Scientist: The target is a DUF1488 family protein from Paraburkholderia. Its site combines loop residues near the N terminus with a loop and helical surface in the middle of the chain. The binder is an antibody Fv, with heavy (HC) and light (LC) chains each numbered sequentially.

Target sequence: MDSTFAADVSLSADGKLVLFFISAHNQSVQCSISREALEQHFWLPAGANDARTLKAFADGRQRITAAAERRMLKSSGAPIALNTAEFARQ

Starting design: VH: QVQLVQSGAEVKKPGASVKVSCKASGYTFTDSLIHWVRQAPGQGLEWMGYILMSYGIKNYHQNFKDRVTMTRDTSISTAYMELSRLRSDDTAVYYCARVDLDDPYHYAMDPWGQGTTVTVSS VL: DIVMSQSPSSLSASVGDRVTITCKSSQSLYNSDLKKNLLAWYQQKPGKSPKLLIYWADKLESGVPDRFSGSGSGTDFTLTISSLQPEDFATYYCQQGRPRPTFGQGTKLEIK

The predicted pose of the binder on its target:
């Protein structure tokens, strides 16, 4: 339940991104998901506080992690930024 | 009634560790985030970090990052803050304080625990 | 860290007085999604934990008397007590509500 993201999940300084890491093959890949993606696809009310934003991320962690892993297969360790388009038709 | 009840006062020597508990009641513990804030004698409030109760997501202030550990036990609705390698300027009252996740727009800390006095002296 | 500066650091006043305490942040606290400022005010009496008075700079927490009010935006904020009561002698703190909260140094309000 509390797998690879619980230790290093945080908010960006402007509060617009949730920052996390995924691990694969002894690599940590830096990831982010926008607040807008959480609002549109993960039940985050618009303008919600930071604590609620972290909760929405954590509730959606399986789906978010899967999206980041799919992107990782297409990139060579570059940072992964997930936005609203990532979860369209999902 | 929503309450946070903290463990009792502690007297420690320099170099020791202290673990303060914060037991919640009157609400769904996993629908909260707990801040830890301390107050040295005659001083203001100093934010130490937070922990999200449902998943244990935590963030520490840089001043405490290498000495503080924040944990929780959801089975007994209790948050913990452990501070290691104590020194005399760690003498303070340590507070836990809740952010209620059921109200997504209310970011402020309410309620606060009653505080735990930690005295570090040789 | 966002630096929060309160003024004055202490203040003497009499019951019935109007009291004003200010708080200035090193960065804007305006949240454009909410159209609100992320500033809270707390009251702390000697030997007690802080008590939330105001959030969003101007919204009274439930159960707080309406003699308390908050105002301001961006970087400059004010807490006002319109007619001071004996139970209002305390220390007051502002707090910014961005991801890593910080507090003002406090304003001690004493009986004259």
């Amino acid at each position: 339940m509390d797998s690879t993201f619980a230790a290093d999940v945080s908010l960006s300084a402007d509060g617009k991104l949730v920052l996390f890491f995924i691990s694969a093959h002894n690599q940590s890949v830096q990831c982010s998901i926008s607040r807008e993606a959480l609002e549109q696809h993960f039940w985050l009310p618009a303008g919600a506080n930071d604590a609620r934003t972290l909760k929405a991320f954590a509730d959606g962690r399986q789906r978010i992690t899967a999206a980041a892993e799919r992107r990782m297969l297409k990139s060579s360790g570059a940072p992964i930024a997930l936005n609203t388009a990532e979860f369209a038709r999902q | 009634q929503v309450q946070l009840v903290q463990s009792g006062a502690e007297v420690k020597k320099p170099g020791a560790s202290v673990k303060v508990s914060c037991k919640a009641s009157g609400y769904t513990f996993t629908d909260s985030l707990i801040h830890w804030v301390r107050q040295a004698p005659g001083q203001g409030l100093e934010w130490m970090g937070y922990i999200l109760m449902s998943y244990g997501i935590k963030n520490y202030h840089q001043n405490f990052k290498d000495r503080v550990t924040m944990t929780r036990d959801t089975s007994i609705s209790t948050a913990y803050m452990e501070l290691s390698r104590l020194r005399s300027d760690d003498t303070a009252v340590y507070y836990c304080a809740r952010v209620d996740l059921d109200d997504p727009y209310h970011y402020a800390m309410d309620p606060w625990g009653q505080g735990t006095t930690v005295t570090v002296s040789s | 860290d966002i630096v929060m500066s309160q003024s004055p650091s202490s203040l003497s006043a009499s019951v019935g007085d109007r009291v004003t305490i200010t708080c200035k942040s090193s960065q804007s606290l305006y949240n454009s999604d909410l159209k609100k400022n992320l500033l809270a005010w707390y009251q702390q009496k000697p030997g007690k934990s802080p008590k939330l008075l105001i959030y969003w700079a101007d919204k009274l927490e439930s159960g707080v008397p309406d003699r308390f009010s908050g105002s301001g935006s961006g970087t400059d904020f004010t807490l006002t007590i319109s007619s001071l009561q004996p139970e209002d002698f305390a220390t007051y703190y502002c707090q910014q509500g961005r991801p890593r909260p910080t507090f003002g140094q406090g304003t001690k309000l004493e009986i004259k």

Colleague: All structures and effects here come from computation, not from experiment.

Scientist: What does the swap HC K58L, in CDR-H2, do?

Colleague: It is computed to be unfavorable relative to the start. HC Lys58 only grazes target Ala6, Ala7 and Val9, and the leucine variant has no reliable predicted pose, so the contacts leave the cause open.

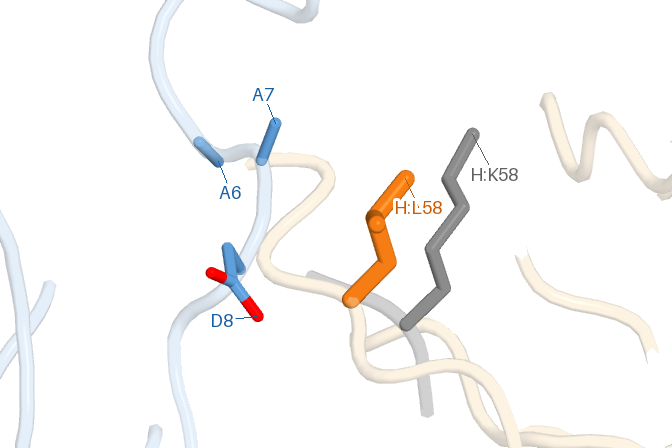
HC K58L is shown near target Ala6, Ala7 and Asp8, with the old side chain gray, the new one orange and target residues blue. Only one of the repeated predictions is pictured each time, with dashes for its possible hydrogen bonds; only those that persist from model to model count as bonds in the text.

Scientist: And HC L52W, in the same loop?

Colleague: That variant is far less likely to bind, by the model. HC Leu52 rests against target Leu54, a natural hydrophobic pairing, whereas with tryptophan the binder cannot be placed confidently. The large ring may not fit against the helix.

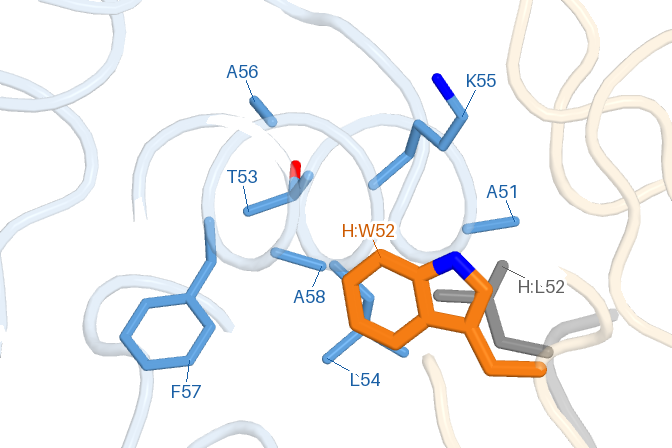
HC L52W is overlaid on the earlier pose, near target Ala51, Leu54, Lys55 and Ala58.

Scientist: How does HC P104V, in CDR-H3, fare?

Colleague: It is computed to be favorable and becomes the best design so far. The proline lies against target Pro45, Ala48 and Arg52 and hydrogen-bonds through its backbone to Asn49. Valine keeps the Arg52 contact and the backbone pairing with Asn49. Elsewhere, HC Tyr50 gains a hydrogen bond to the backbone of target Val9, and the HC Lys58 backbone pairs with those of target Ala7 and Val9. Removing proline's rigid ring may let the whole binder settle better.

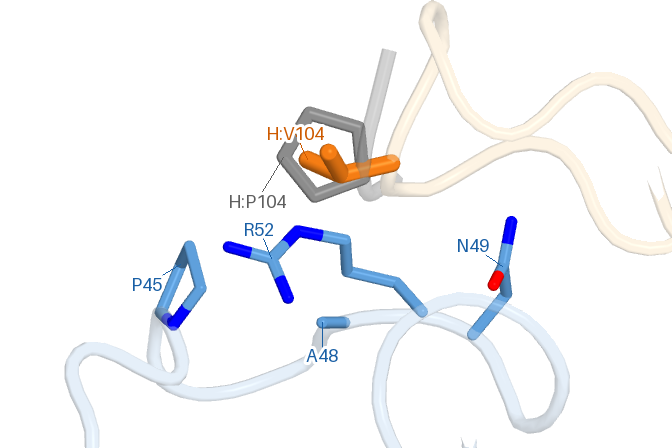
HC P104V is shown with target Pro45, Ala48, Asn49 and Arg52.

Scientist: With that valine carried forward, what about LC P99M in CDR-L3?

Colleague: By the model, binding is much less likely. LC Pro99 sits against target Leu11, and the methionine variant has no dependable pose. Both residues are nonpolar, so proline's compact shape or its hold on the loop may be what matters.

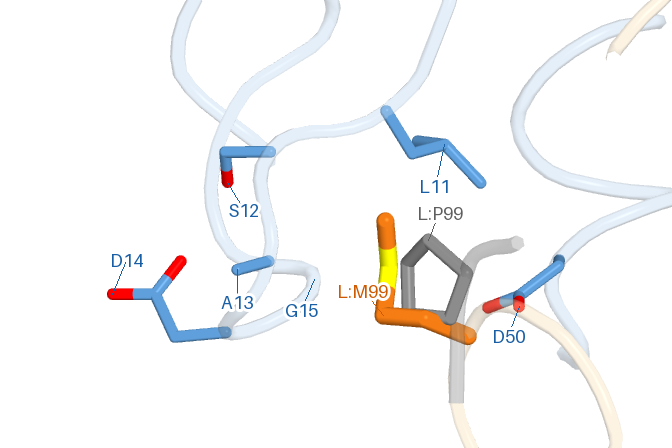
LC P99M is shown with target Leu11 through Gly15 and Asp50.

Scientist: What happens in the trial of HC Y107H, in CDR-H3?

Colleague: This variant is more likely to bind, by the model, so the histidine stays. HC Tyr107 presses against target Asn49, which histidine only brushes. HC Ser54 also loses contact with target Lys55, and HC Asn59 loses a hydrogen bond to target Asp8. These losses don't explain the gain.

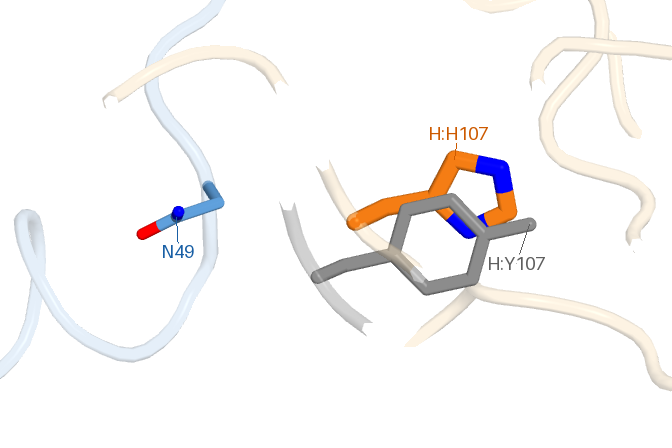
HC Y107H is shown beside target Asn49.

Scientist: Back in CDR-H2, what does HC Y55I do?

Colleague: It is computed to be strongly unfavorable against the best design so far. HC Tyr55 lies across target Ala58, Asp59 and Arg61 and hydrogen-bonds to Asp59. Isoleucine keeps only the Ala58 contact. This partly charged patch probably suits a broad ring tipped with a hydroxyl, and isoleucine offers neither.

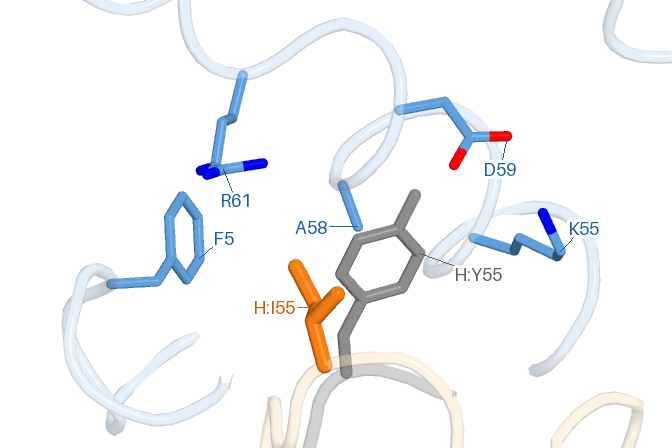
HC Y55I is shown with target Ala58, Asp59 and Arg61.

Scientist: And HC Y55G?

Colleague: Glycine makes binding far less likely, by the model. Of the tyrosine's packing and hydrogen bond, only a faint touch on target Arg61 remains. That suggests the position needs a side chain that engages the helix, and that simply making room does not help.

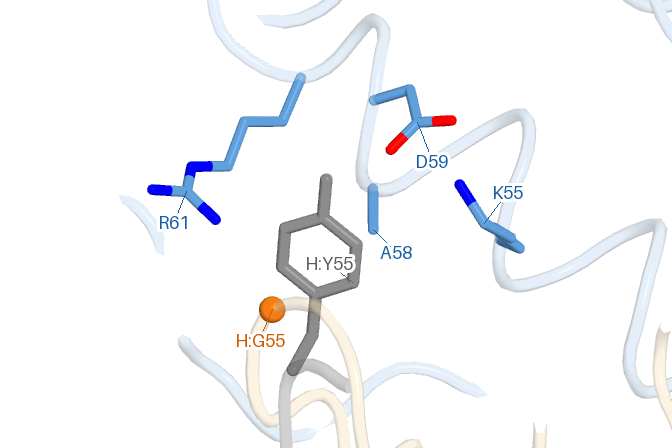
HC Y55G is shown with target Lys55, Ala58, Asp59 and Arg61.

Scientist: How about LC P99D?

Colleague: The swap is computed to be highly unfavorable. In the best design so far, the proline contacts target Leu11 and Gly15, while aspartate gives no trustworthy pose. Nearby target Asp14 and Asp50 might repel it, but uncharged methionine also fares badly, so losing proline's shape is the simpler inference.

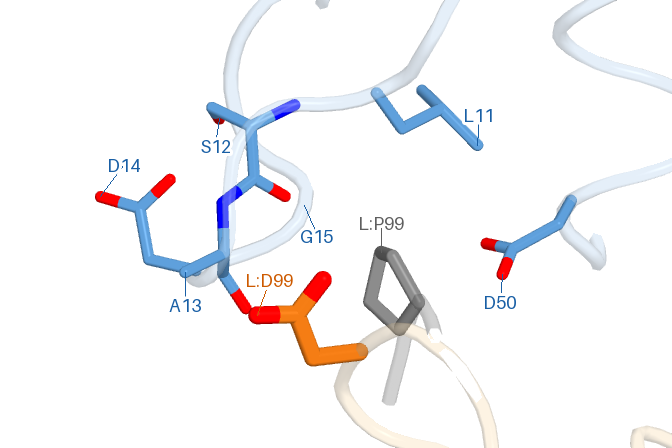
LC P99D is overlaid on the earlier pose, near target Leu11, Asp14, Gly15 and Asp50.

Scientist: What does HC V104E do in CDR-H3?

Colleague: It leaves the design much less likely to bind, by the model. Glutamate retains the backbone pairing with target Asn49, but loses valine's other hydrogen bond to that residue and its packing against target Arg52. One might expect a salt bridge to the arginine, yet none is predicted. Nonpolar contact seems more useful here than opposite charge.

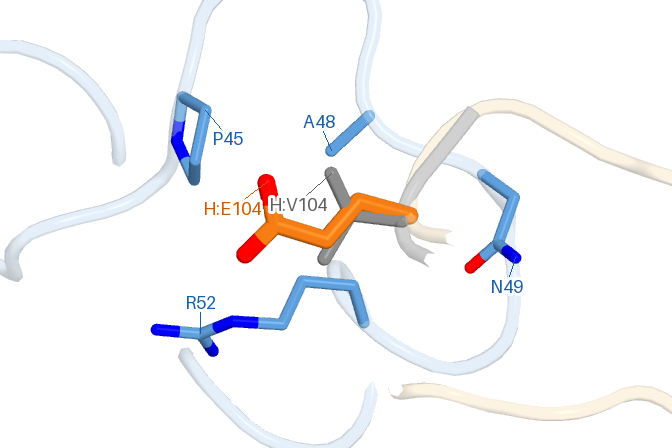
HC V104E is shown with target Pro45, Ala48, Asn49 and Arg52.

Scientist: And the swap HC V104N?

Colleague: It is computed to be unfavorable. Where valine engages target Asn49 and Arg52, asparagine holds no lasting contact. The hydrogen bond from the HC Asp103 backbone to target Asn49 also goes, as does HC Tyr105's contact with target Gly47. LC Asp33 moves away from the like-charged target Glu39, but any relief appears too small to compensate.

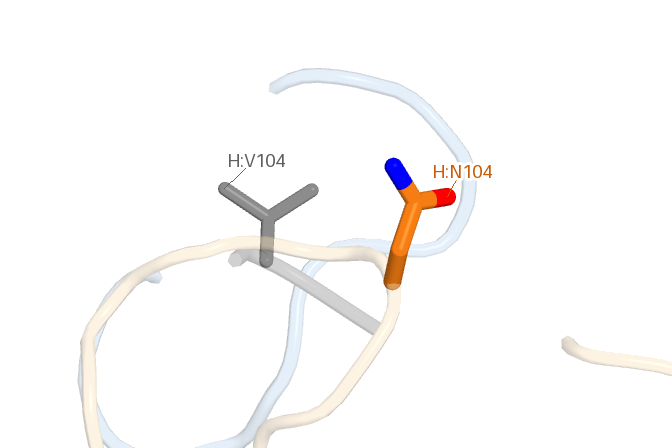
HC V104N is shown with the old binder overlaid on the new pose and no target residue near enough to draw.

Scientist: One position along, how does HC Y105Q fare?

Colleague: By the model, this variant is far less likely to bind. HC Tyr105 covers target Gly47 and Ala48, while glutamine merely skims Ala46 and Gly47. Such small residues leave the backbone exposed, which probably suits a flat ring better than a flexible amide. LC Asp33 again leaves target Glu39 without rescuing the result.

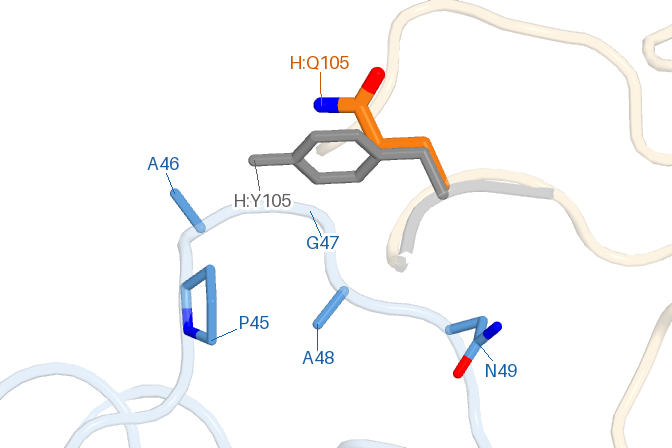
HC Y105Q is shown with target Pro45 through Asn49.

Scientist: What about HC V104A?

Colleague: Alanine is computed to be unfavorable. It keeps valine's hydrogen bonds to target Asn49 and its contact with Arg52, so the contacts alone don't account for the drop. Valine's extra methyl groups may fill the space more fully.

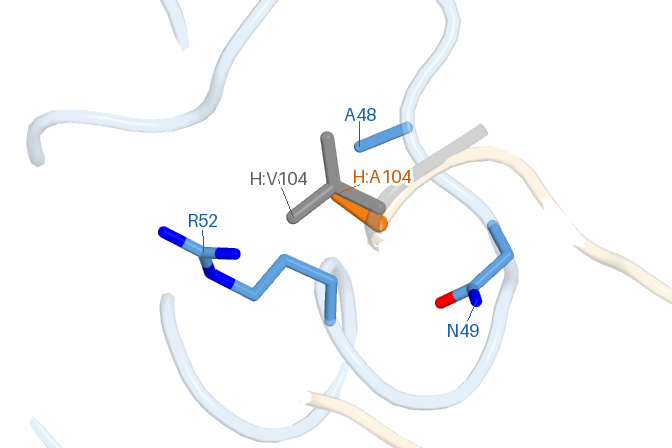
HC V104A is shown with target Ala48, Asn49 and Arg52.

Scientist: What comes of HC L101A, also in CDR-H3?

Colleague: It is computed to be strongly favorable and joins the best design so far. Leucine contacts target Ala51, Arg52 and Lys55, whereas alanine reaches only Ala51. CDR-H1 gains contacts, however: HC Asp31 meets target Lys55, and HC Leu33 meets target Asp50 and Leu54. The bulkier leucine may prop the binder away from the helix, so that trimming it lets the neighboring loop close in.

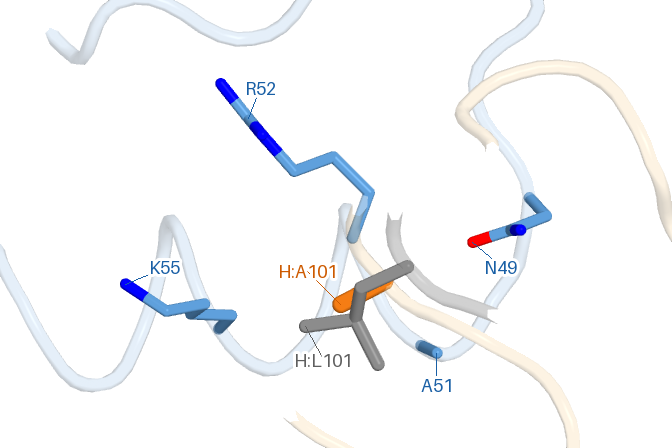
HC L101A is shown with target Asn49, Ala51, Arg52 and Lys55.

Scientist: And HC I57L, in CDR-H2?

Colleague: It is about equally likely to bind, by the model, so isoleucine stays. Both side chains contact target Phe5 and Val9, and leucine trades target Leu54 for Ala58. This hydrophobic patch seems to accept either shape.

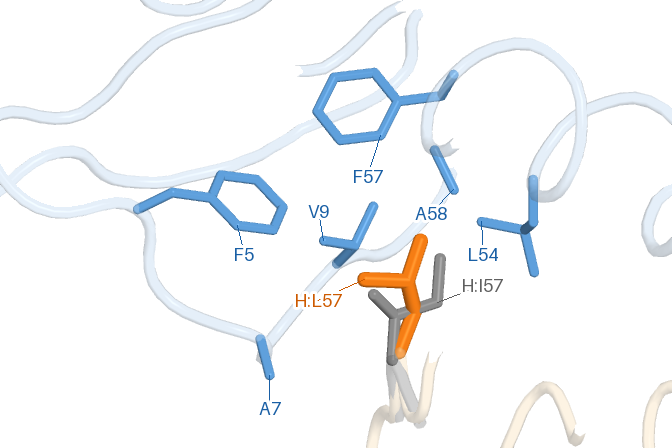
HC I57L is shown with target Phe5, Val9, Leu54 and Ala58.

Scientist: How does the trial of HC Y55K turn out?

Colleague: Lysine is computed to be very unfavorable. Tyrosine engages target Ala58, Asp59 and Arg61, while the variant cannot be positioned with confidence. Lysine could in principle pair with Asp59, but like isoleucine and glycine it lacks the ring and hydroxyl, which may explain all three results.

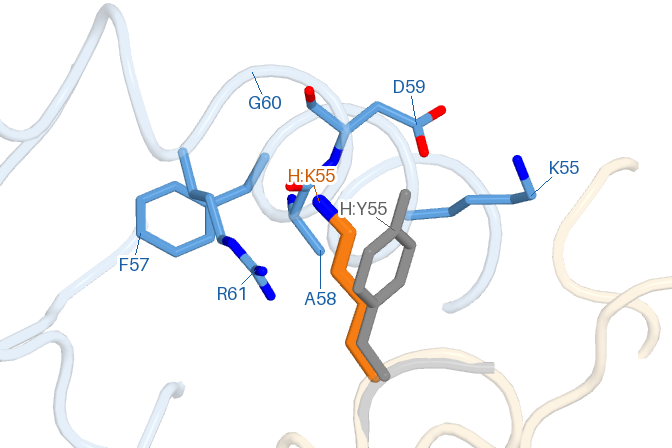
HC Y55K is overlaid on the earlier pose, near target Lys55, Ala58, Asp59 and Arg61.

Scientist: Which design is best overall?

Colleague: The one carrying HC P104V, HC Y107H and HC L101A. By the model, it is far more likely to bind than the start, and its interface is predicted with confidence.

Final design: VH: QVQLVQSGAEVKKPGASVKVSCKASGYTFTDSLIHWVRQAPGQGLEWMGYILMSYGIKNYHQNFKDRVTMTRDTSISTAYMELSRLRSDDTAVYYCARVDADDVYHHAMDPWGQGTTVTVSS VL: DIVMSQSPSSLSASVGDRVTITCKSSQSLYNSDLKKNLLAWYQQKPGKSPKLLIYWADKLESGVPDRFSGSGSGTDFTLTISSLQPEDFATYYCQQGRPRPTFGQGTKLEIK

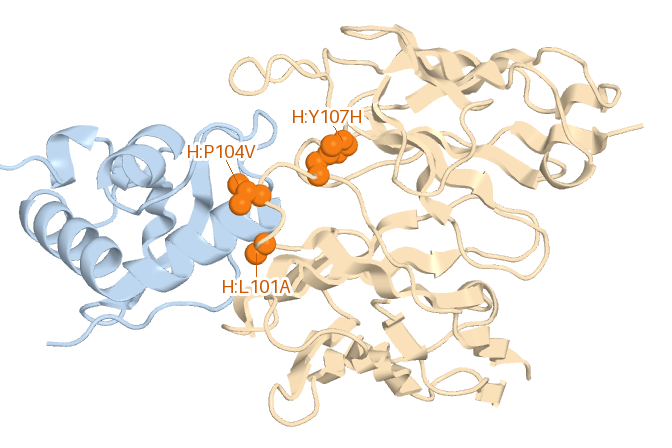
The whole final complex is shown with the target pale blue, the binder pale orange and the side chains that differ from the start as orange spheres.

Scientist: So what does this target want from a binder?

Colleague: The predictions favor aliphatic side chains on the hydrophobic surface around target Phe5, Val9, Ala51 and Leu54: HC Leu33, HC Leu52, and isoleucine or leucine at HC 57. They favor tyrosine at HC 55, against target Asp59 and Arg61, and at HC 105, over target Gly47 and Ala48. Proline suits LC 99, beside target Leu11.

In the modelled complex, the CDR-H3 backbone hydrogen-bonds to target Asn49, the HC Lys58 backbone pairs with target Ala7 and Val9, and HC Asp102 forms a salt bridge with target Arg52. Around these, the predictions prefer a small alanine at HC 101, a compact nonpolar valine at HC 104 and, for unclear reasons, histidine at HC 107 and lysine over leucine at HC 58. They argue against extra bulk at HC 52 or HC 101, polar or acidic side chains at HC 104, and giving up HC Tyr55, HC Tyr105 or LC Pro99.